The target is enoyl-CoA hydratase from Halobacteria.

Target sequence: MLRYDTRGDASWLTLDRPEKMNALHLDGWQELRDGLDRAAEESRVAVLTGVEDVFCAGDDIALIEEAETADDVEELTDCLYDVLFGIESLDIPVVAAVNGLAYGGGCELVAACDLAVAVPDATFALPETTIGAYPPYAVERVAETVGKKRLMELALTGDPIDADRAAEWGLVNRVVSDDKLDATVGEFVDSIATSPRRSTRLAKQHAAVGAANPGTRERIRGAFQEIRTDDECRAATKRFFER

Starting binder sequence: MKDLKDLKNLSINPKKAYLEFMEIFQEAYDELLKKTKNFSPEEKKKKFKKLRKLFEKYYPELLEKFRKKR

Predicted starting complex, target first:
Amino acid sequence: MLRYDTRGDASWLTLDRPEKMNALHLDGWQELRDGLDRAAEESRVAVLTGVEDVFCAGDDIALIEEAETADDVEELTDCLYDVLFGIESLDIPVVAAVNGLAYGGGCELVAACDLAVAVPDATFALPETTIGAYPPYAVERVAETVGKKRLMELALTGDPIDADRAAEWGLVNRVVSDDKLDATVGEFVDSIATSPRRSTRLAKQHAAVGAANPGTRERIRGAFQEIRTDDECRAATKRFFER
Amino acid sequence: MKDLKDLKNLSINPKKAYLEFMEIFQEAYDELLKKTKNFSPEEKKKKFKKLRKLFEKYYPELLEKFRKKR
């Protein structure tokens, strides 16, 4: 599901599961983690993008269905944590080339990237609370970027915002036409690559101070266990699986 | 795109309705990929943009259905 190519100073990581709107199953999240690690070894910048007018529609339906036991919760939590918080700690910058809609975990991926360029038709949403979950990376980290009220609007309502609103809020840096997306990302890559690797790494590291602390993973695990054991969430989950 | 008609018959359970909604659009995406295999990039892009716009049209309606359960 993940395609990896090198283009000059950047490794391009393409979510290439268009028949599922680029939704990430567990192996897909693991492939993404491995691809980011590989990019940090091979390139100055990692670029994350999708195909077919979708960036990423979120977690795969199977992951949503399977995250109902304690073991499932821990596995999902660790997988999401390792990718989303791992982007912030990665030794190279990560740029989102937002070629289309970015929902749920897809929206969190955009927010976790150091920079983002979006097409005008891109849309962003966090539907997790509407289905008895919550977006752990977003609630931990995204208020720093967009402010508490804007984050809470996304997270608590599930209502989407468009690309212009995302740029106004600071979720993305640029909104450019579809045919200029790769070139605009390339300009960021070129600017980054002309600077010393240590300087860019240090700037990113210091900007991320407090991004993840020793207790963050444990808090997120606890929150998902709380959701799993909540009577209201349990009742909704039980009705779903019983049909 | 036969499966979009099923949007009228979504479950009343929000989690199941969301999963059904996503499955309907994923099936529509899969069918469109098959139908557009030999299309030019420009024609393919127009078709996928149209499908995405339908997703974005119906997604707020799905959320409104959940809100009636307050």

All structures and outcomes here are computed predictions, not experimental measurements.

## Trial 1

Q: Binder Leu19, in helix 2, rests against target Phe240, while binder Glu56, in helix 3, hydrogen-bonds to target Thr123. What do Leu19Met and Glu56Leu do?

A: The pair scores far below the starting design, with no reliable binding pose. Leucine cannot keep the hydrogen bond and methionine is more flexible, but either mutation could be responsible.

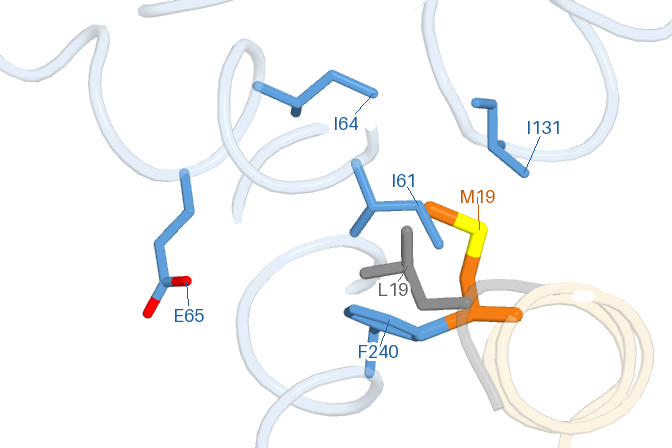
Leu19Met near target Ile61, Ile131 and Phe240, with the old side chain gray, the new one orange and target residues blue. Throughout, dashed lines are the polar contacts of just the one model drawn; the text counts only contacts that most of the models share.

## Trial 2

Q: In the binder's helix 2, Met22 grazes target Met21, Ala57 and Ile61, and Leu33 lies against target Pro18, Glu19 and Glu52. How do Met22Phe and Leu33Phe fare?

A: They score far below the running best, still the starting design. No convincing complex emerges, perhaps because one or both rigid rings are too bulky.

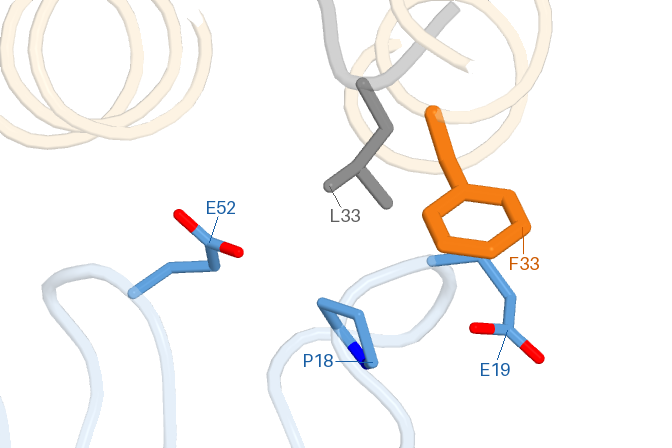
Leu33Phe beside target Pro18, Glu19 and Glu52.

## Trial 3

Q: Binder Arg67, in helix 3, forms a salt bridge with target Asp159 and a hydrogen bond to the Thr157 backbone. What if Arg67Asn accompanies Met22Phe, at the lightly touching helix 2 site?

A: This also scores far below the running best, and its placement is uncertain. Asparagine lacks arginine's reach and charge, though Met22Phe, common to both trials, is equally suspect.

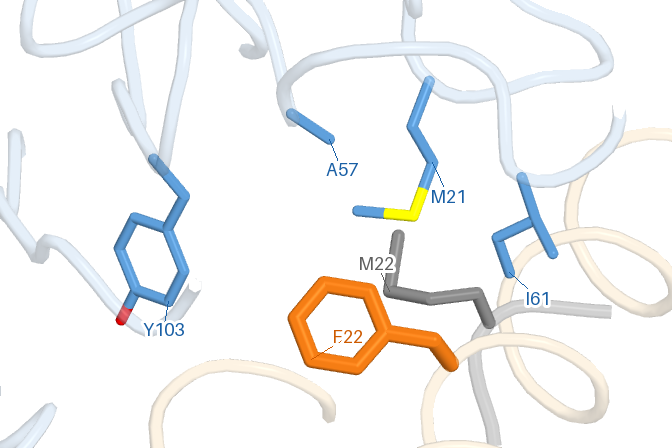
Met22Phe near target Met21, Ala57, Ile61 and Tyr103.

## Trial 4

Q: Binder Tyr59, in helix 3, nestles among target Tyr103, Ala125, Pro127, Gly158 and Pro160 and hydrogen-bonds to the Gly158 backbone. What happens with Tyr59Lys?

A: Alone, it scores far below the running best and leaves no trustworthy pose. A thin, charged lysine probably cannot replace a broad ring on this largely nonpolar patch.

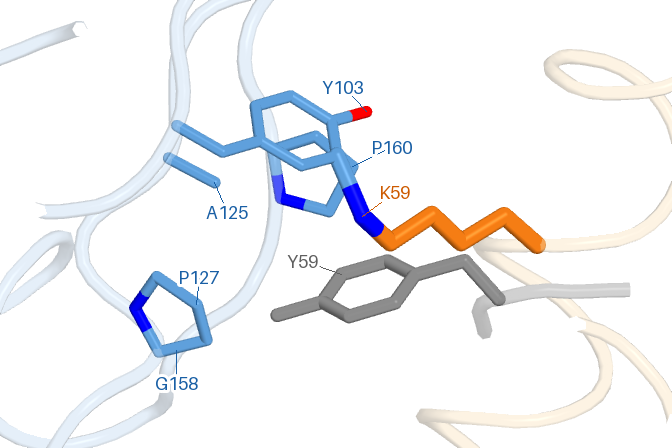
Tyr59Lys among target Tyr103, Ala125, Pro127, Gly158 and Pro160.

## Trial 5

Q: Binder Leu19 touches target Phe240. Further along helix 2, Gln26 touches target Lys20 and Met21 and hydrogen-bonds to the Lys20 backbone. What about Leu19Ile with Gln26Tyr?

A: The pair scores above the running best and replaces it. Ile19 keeps Phe240 and adds target Ile61 and Glu65. Tyr26 gives up the hydrogen bond but keeps both neighbors and also reaches Ile61. Extra nonpolar packing around Ile61 plausibly helps, though the credit cannot be divided.

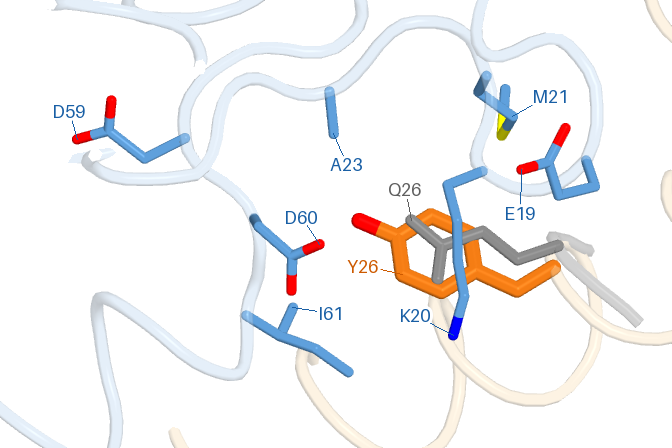
Gln26Tyr beside target Lys20, Met21 and Ile61.

## Trial 6

Q: Binder Pro14, in helix 2, brushes target Thr130 and Ile131, and Arg67 holds target Thr157 and Asp159. Where do Pro14Val and Arg67Phe land?

A: They score far below the running best, without a dependable pose. Phenylalanine can make neither of arginine's polar bonds, and removing proline may also alter the start of helix 2.

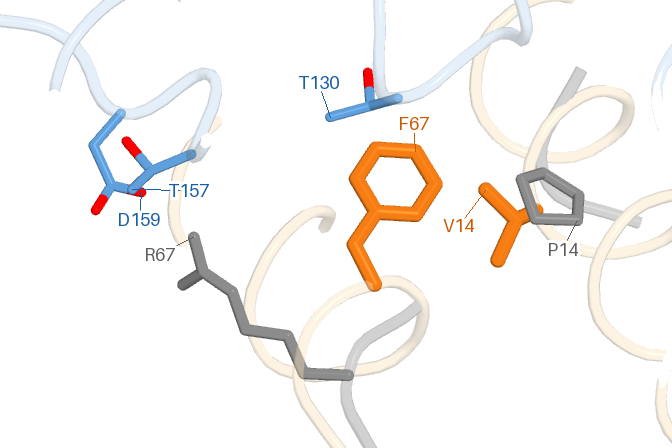
Arg67Phe and Pro14Val with target Thr130, Thr157 and Asp159.

## Trial 7

Q: In the binder's helix 3, Lys44 pairs with target Glu52, while Lys49 pairs with target Asp121 and touches Asp53. What follows from Lys44Met and Lys49Gln?

A: The design scores below the running best. Met44 has no lasting contact, Gln49 keeps only Asp53, and binder Lys45 loses its salt bridge to target Asp178. This acidic surface seems to favor positive partners.

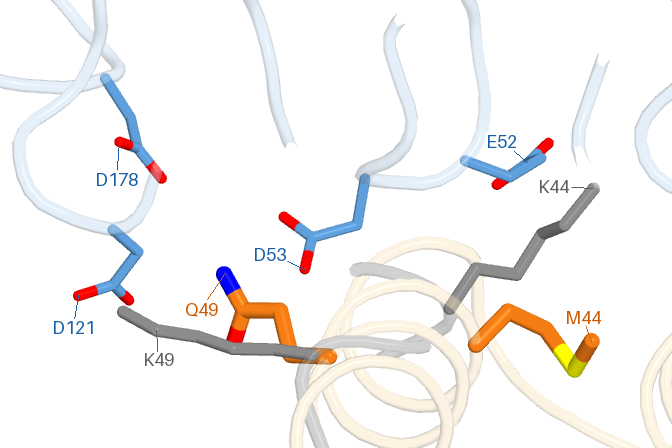
Lys49Gln and Lys44Met near target Glu52, Asp53, Asp121 and Asp178.

## Trial 8

Q: Binder Asp30, in helix 2, touches target Glu19. Arg52, in helix 3, forms salt bridges with target Asp53 and Asp121, bonds to the Asp121 backbone and touches Leu101. How do Asp30Asn and Arg52Phe compare?

A: Together they score far below the running best, and the binder finds no clear placement. Stripping the charge from between two aspartates is the likelier cause, although neither mutation is tested alone.

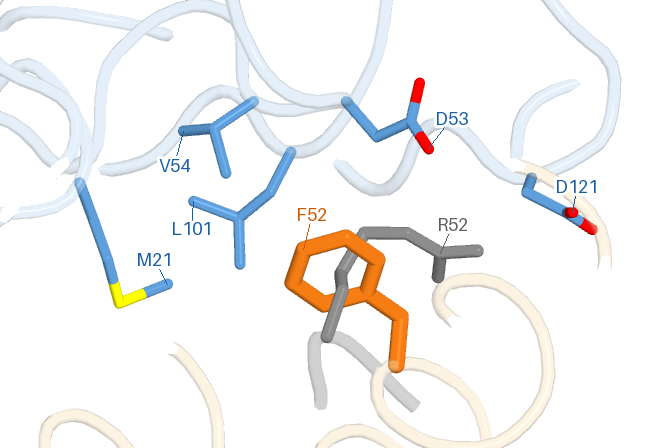
Arg52Phe near target Asp53, Leu101 and Asp121.

## Trial 9

Q: Binder Asp30 sits against target Glu19, and Glu56 hydrogen-bonds to target Thr123. What comes of Asp30Ala and Glu56Val?

A: This version scores above the running best and is carried forward. Ala30 hardly reaches Glu19, which binder Leu33 now contacts, and Val56 rests on Thr123 without a hydrogen bond. Shedding two negative charges may suit the acidic target. The Thr123 bond appears dispensable, so its loss alone is unlikely to explain trial 1.

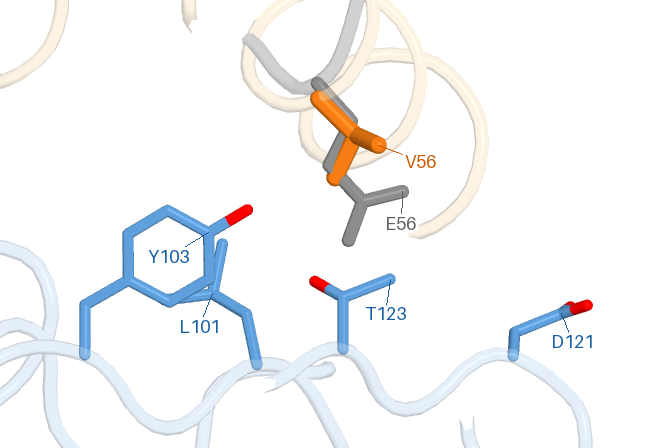
Glu56Val near target Leu101, Tyr103, Asp121 and Thr123.

## Trial 10

Q: Binder Lys49 now touches target Asp53 and pairs with Asp121 and Asp178, while Arg67 still holds target Thr157 and Asp159. What do Lys49Arg and Arg67Thr bring?

A: The result scores far below the running best. Arg49 keeps both salt bridges, but Thr67 makes no stable contact and binder Tyr59 loses its packing against target Gly158. That points toward Arg67Thr, without isolating it.

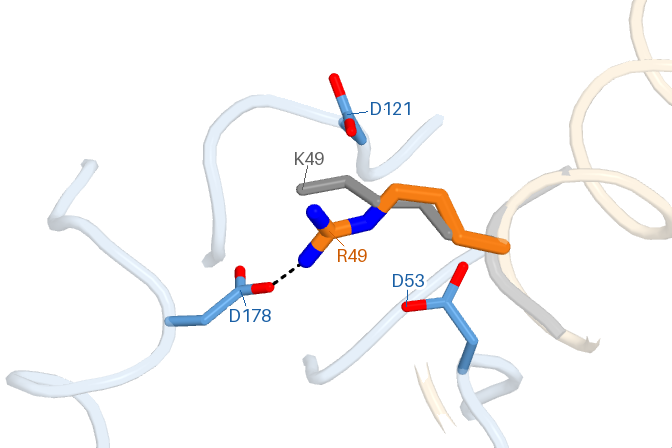
Lys49Arg beside target Asp53, Asp121 and Asp178.

## Trial 11

Q: In the binder's helix 2, Tyr29 lies on target Glu19, Met21 and Val54, and Leu33 on target Pro18 and Glu19. What is the effect of Tyr29Phe with Leu33Val?

A: They score about level with the running best and are not kept. Both new side chains retain the old partners, which may be why little changes.

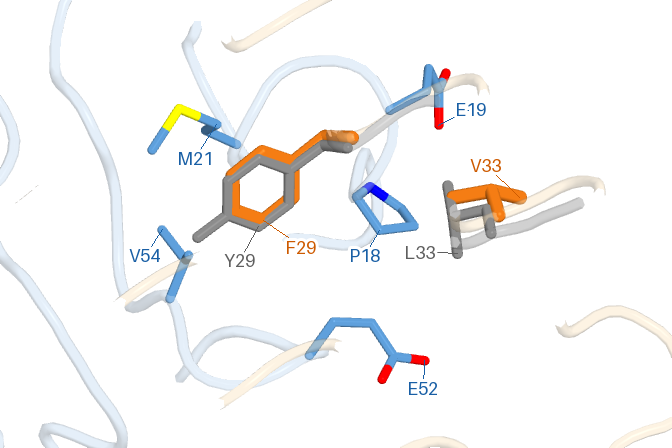
Tyr29Phe and Leu33Val with target Pro18, Glu19, Met21 and Val54.

## Trial 12

Q: Binder Phe48, in helix 3, leans on target Glu52. What if Phe48Ala joins Tyr29Phe, which alters the ring over target Glu19, Met21 and Val54?

A: The combination scores far below the running best. Ala48 scarcely meets Glu52, binder Lys44 loses its salt bridge there, and Phe29 loses Glu19. The missing ring at 48 may loosen this corner, but Tyr29Phe could matter too.

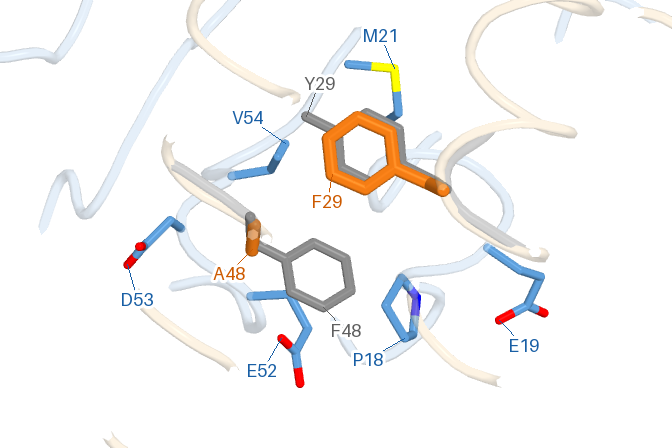
Tyr29Phe and Phe48Ala near target Glu19, Met21, Glu52 and Val54.

## Trial 13

Q: Binder Asp6, in helix 1, has no regular target contact, and Lys15, in helix 2, touches target Ile64. How do Asp6Lys and Lys15Arg do?

A: They score roughly even with the running best, which stays. Lys6 remains uninvolved. Arg15 hydrogen-bonds to the backbones of target Ile64 and Ala236 and touches Thr237, yet these additions bring no evident benefit.

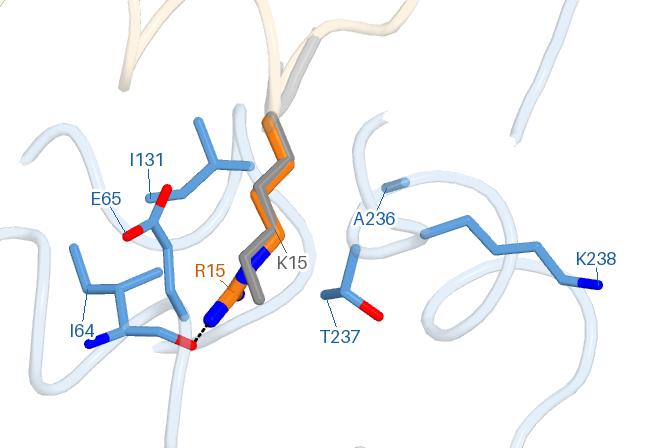
Lys15Arg near target Ile64, Ala236 and Thr237.

## Trial 14

Q: Binder Asn13, in the loop before helix 2, touches target Phe240. What does Asn13Asp do?

A: It scores about the same as the running best and is set aside. Asp13 only skims target Ala235 and Ala236, while binder Lys15 gains contact with target Glu68. The Phe240 contact seems to matter little here.

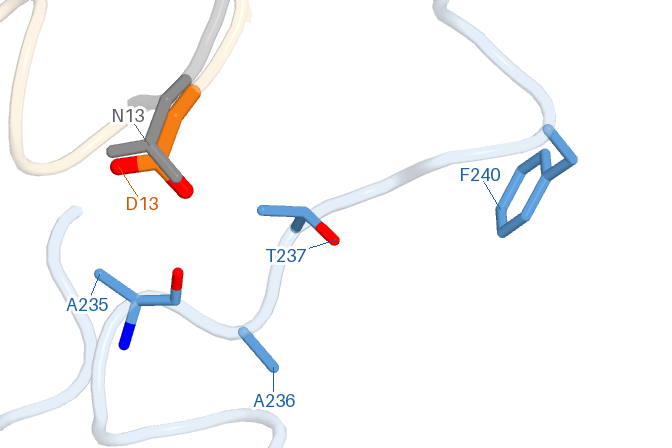
Asn13Asp near target Ala235, Ala236 and Phe240.

## Trial 15

Q: Binder Lys15 touches target Ile64, and Tyr29 covers target Glu19, Met21 and Val54. What happens when Lys15Arg and Tyr29Phe are combined?

A: The design scores far below the running best. Phe29 keeps its partners, but Arg15 only brushes target Ile64, Ile131 and Cys233. The bonds it made in trial 13 are absent, suggesting they are fragile, though this need not explain the drop.

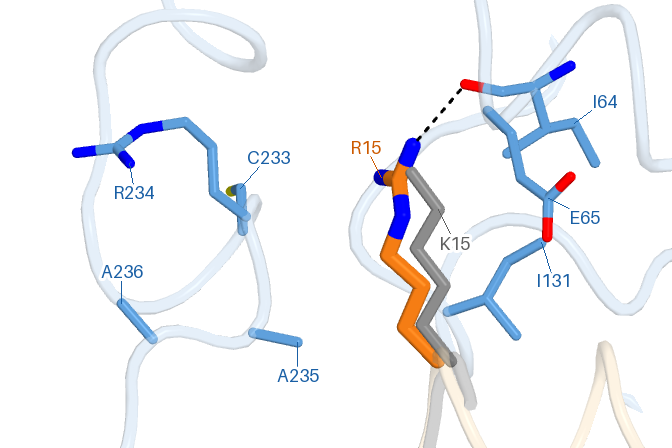
Lys15Arg near target Ile64, Ile131 and Cys233.

## Trial 16

Q: How does Tyr29Phe fare alone, removing just the hydroxyl from the binder ring on target Glu19, Met21 and Val54?

A: It scores far below the running best, so it could account for the drops in trials 12 and 15. Phe29 retains the same neighbors, and the contacts explain neither the loss nor why it is tolerated alongside Leu33Val.

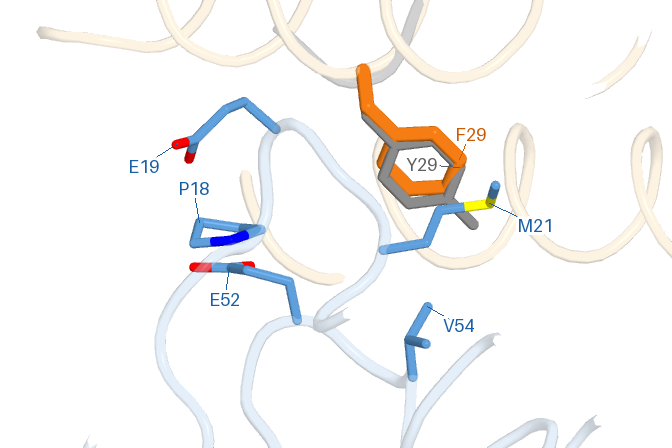
Tyr29Phe beside target Glu19, Met21 and Val54.

## Trial 17

Q: Binder Pro60, in helix 3, makes only glancing contact with target Pro160. What about Pro60Val?

A: This mutation scores above the running best and takes its place. Val60 settles against Pro160. Closer nonpolar contact is a likely reason, and replacing proline may also steady the helix by restoring a backbone hydrogen bond donor.

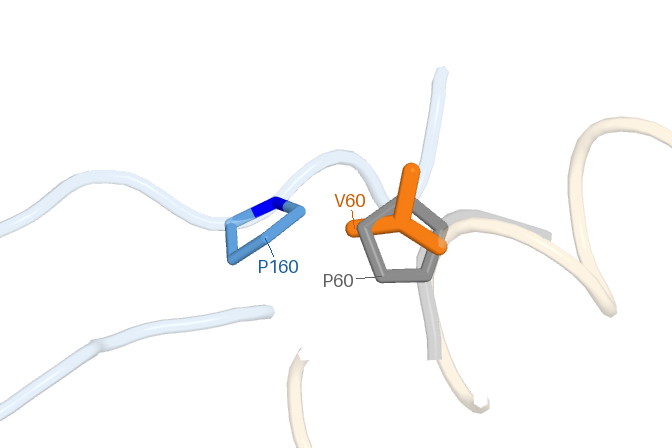
Pro60Val beside target Pro160.

## Trial 18

Q: Binder Tyr26 spans target Lys20, Met21 and Ile61. What is the outcome of Tyr26Ala?

A: It scores below the running best. Ala26 keeps only Lys20, and binder Lys15 loses a salt bridge with target Glu68. The ring probably earns its place by reaching Met21 and Ile61 together.

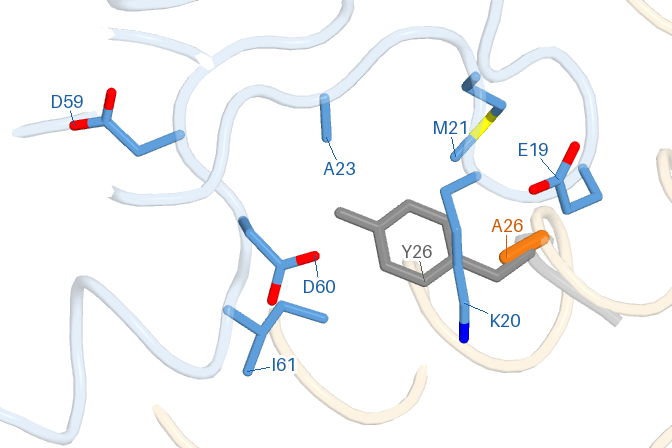
Tyr26Ala near target Lys20, Met21 and Ile61.

## What this target wants

The best design overall comes from trial 17 and carries Leu19Ile, Gln26Tyr, Asp30Ala, Glu56Val and Pro60Val. It scores far above the start, with a confidently predicted interface.

Final binder sequence: MKDLKDLKNLSINPKKAYIEFMEIFYEAYAELLKKTKNFSPEEKKKKFKKLRKLFVKYYVELLEKFRKKR

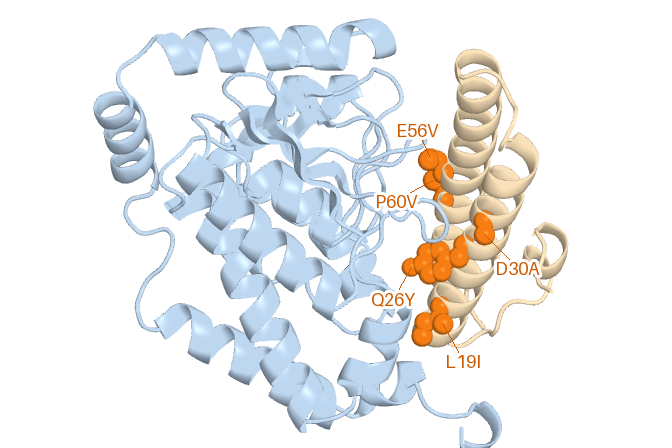
The final complex, with the target pale blue, the binder pale orange and side chains that differ from the start as orange spheres.

The predictions favor nonpolar packing from both contacting helices. In binder helix 2, Ile19 and Tyr26 meet target Ile61, and Tyr29 covers target Met21 and Val54. In helix 3, Tyr59 lies among target Tyr103, Pro127 and Pro160, with Val60 alongside. Single mutations support all three tyrosines and that valine.

They also favor positive side chains facing the target's acids: binder Lys44 at Glu52, Lys49 at Asp121 and Asp178, Arg52 at Asp53 and Asp121, and Arg67 at Asp159. Small, neutral residues appear to suit binder positions 30 and 56. This evidence comes from paired mutations and is less certain.

The changes to avoid, by these predictions, are neutralizing those positive charges, shrinking Tyr26, putting lysine at 59 and removing Tyr29's hydroxyl on its own. Phenylalanine at 22 or 33 and alanine at 48 appear only in poorly scoring pairs, so they warrant caution.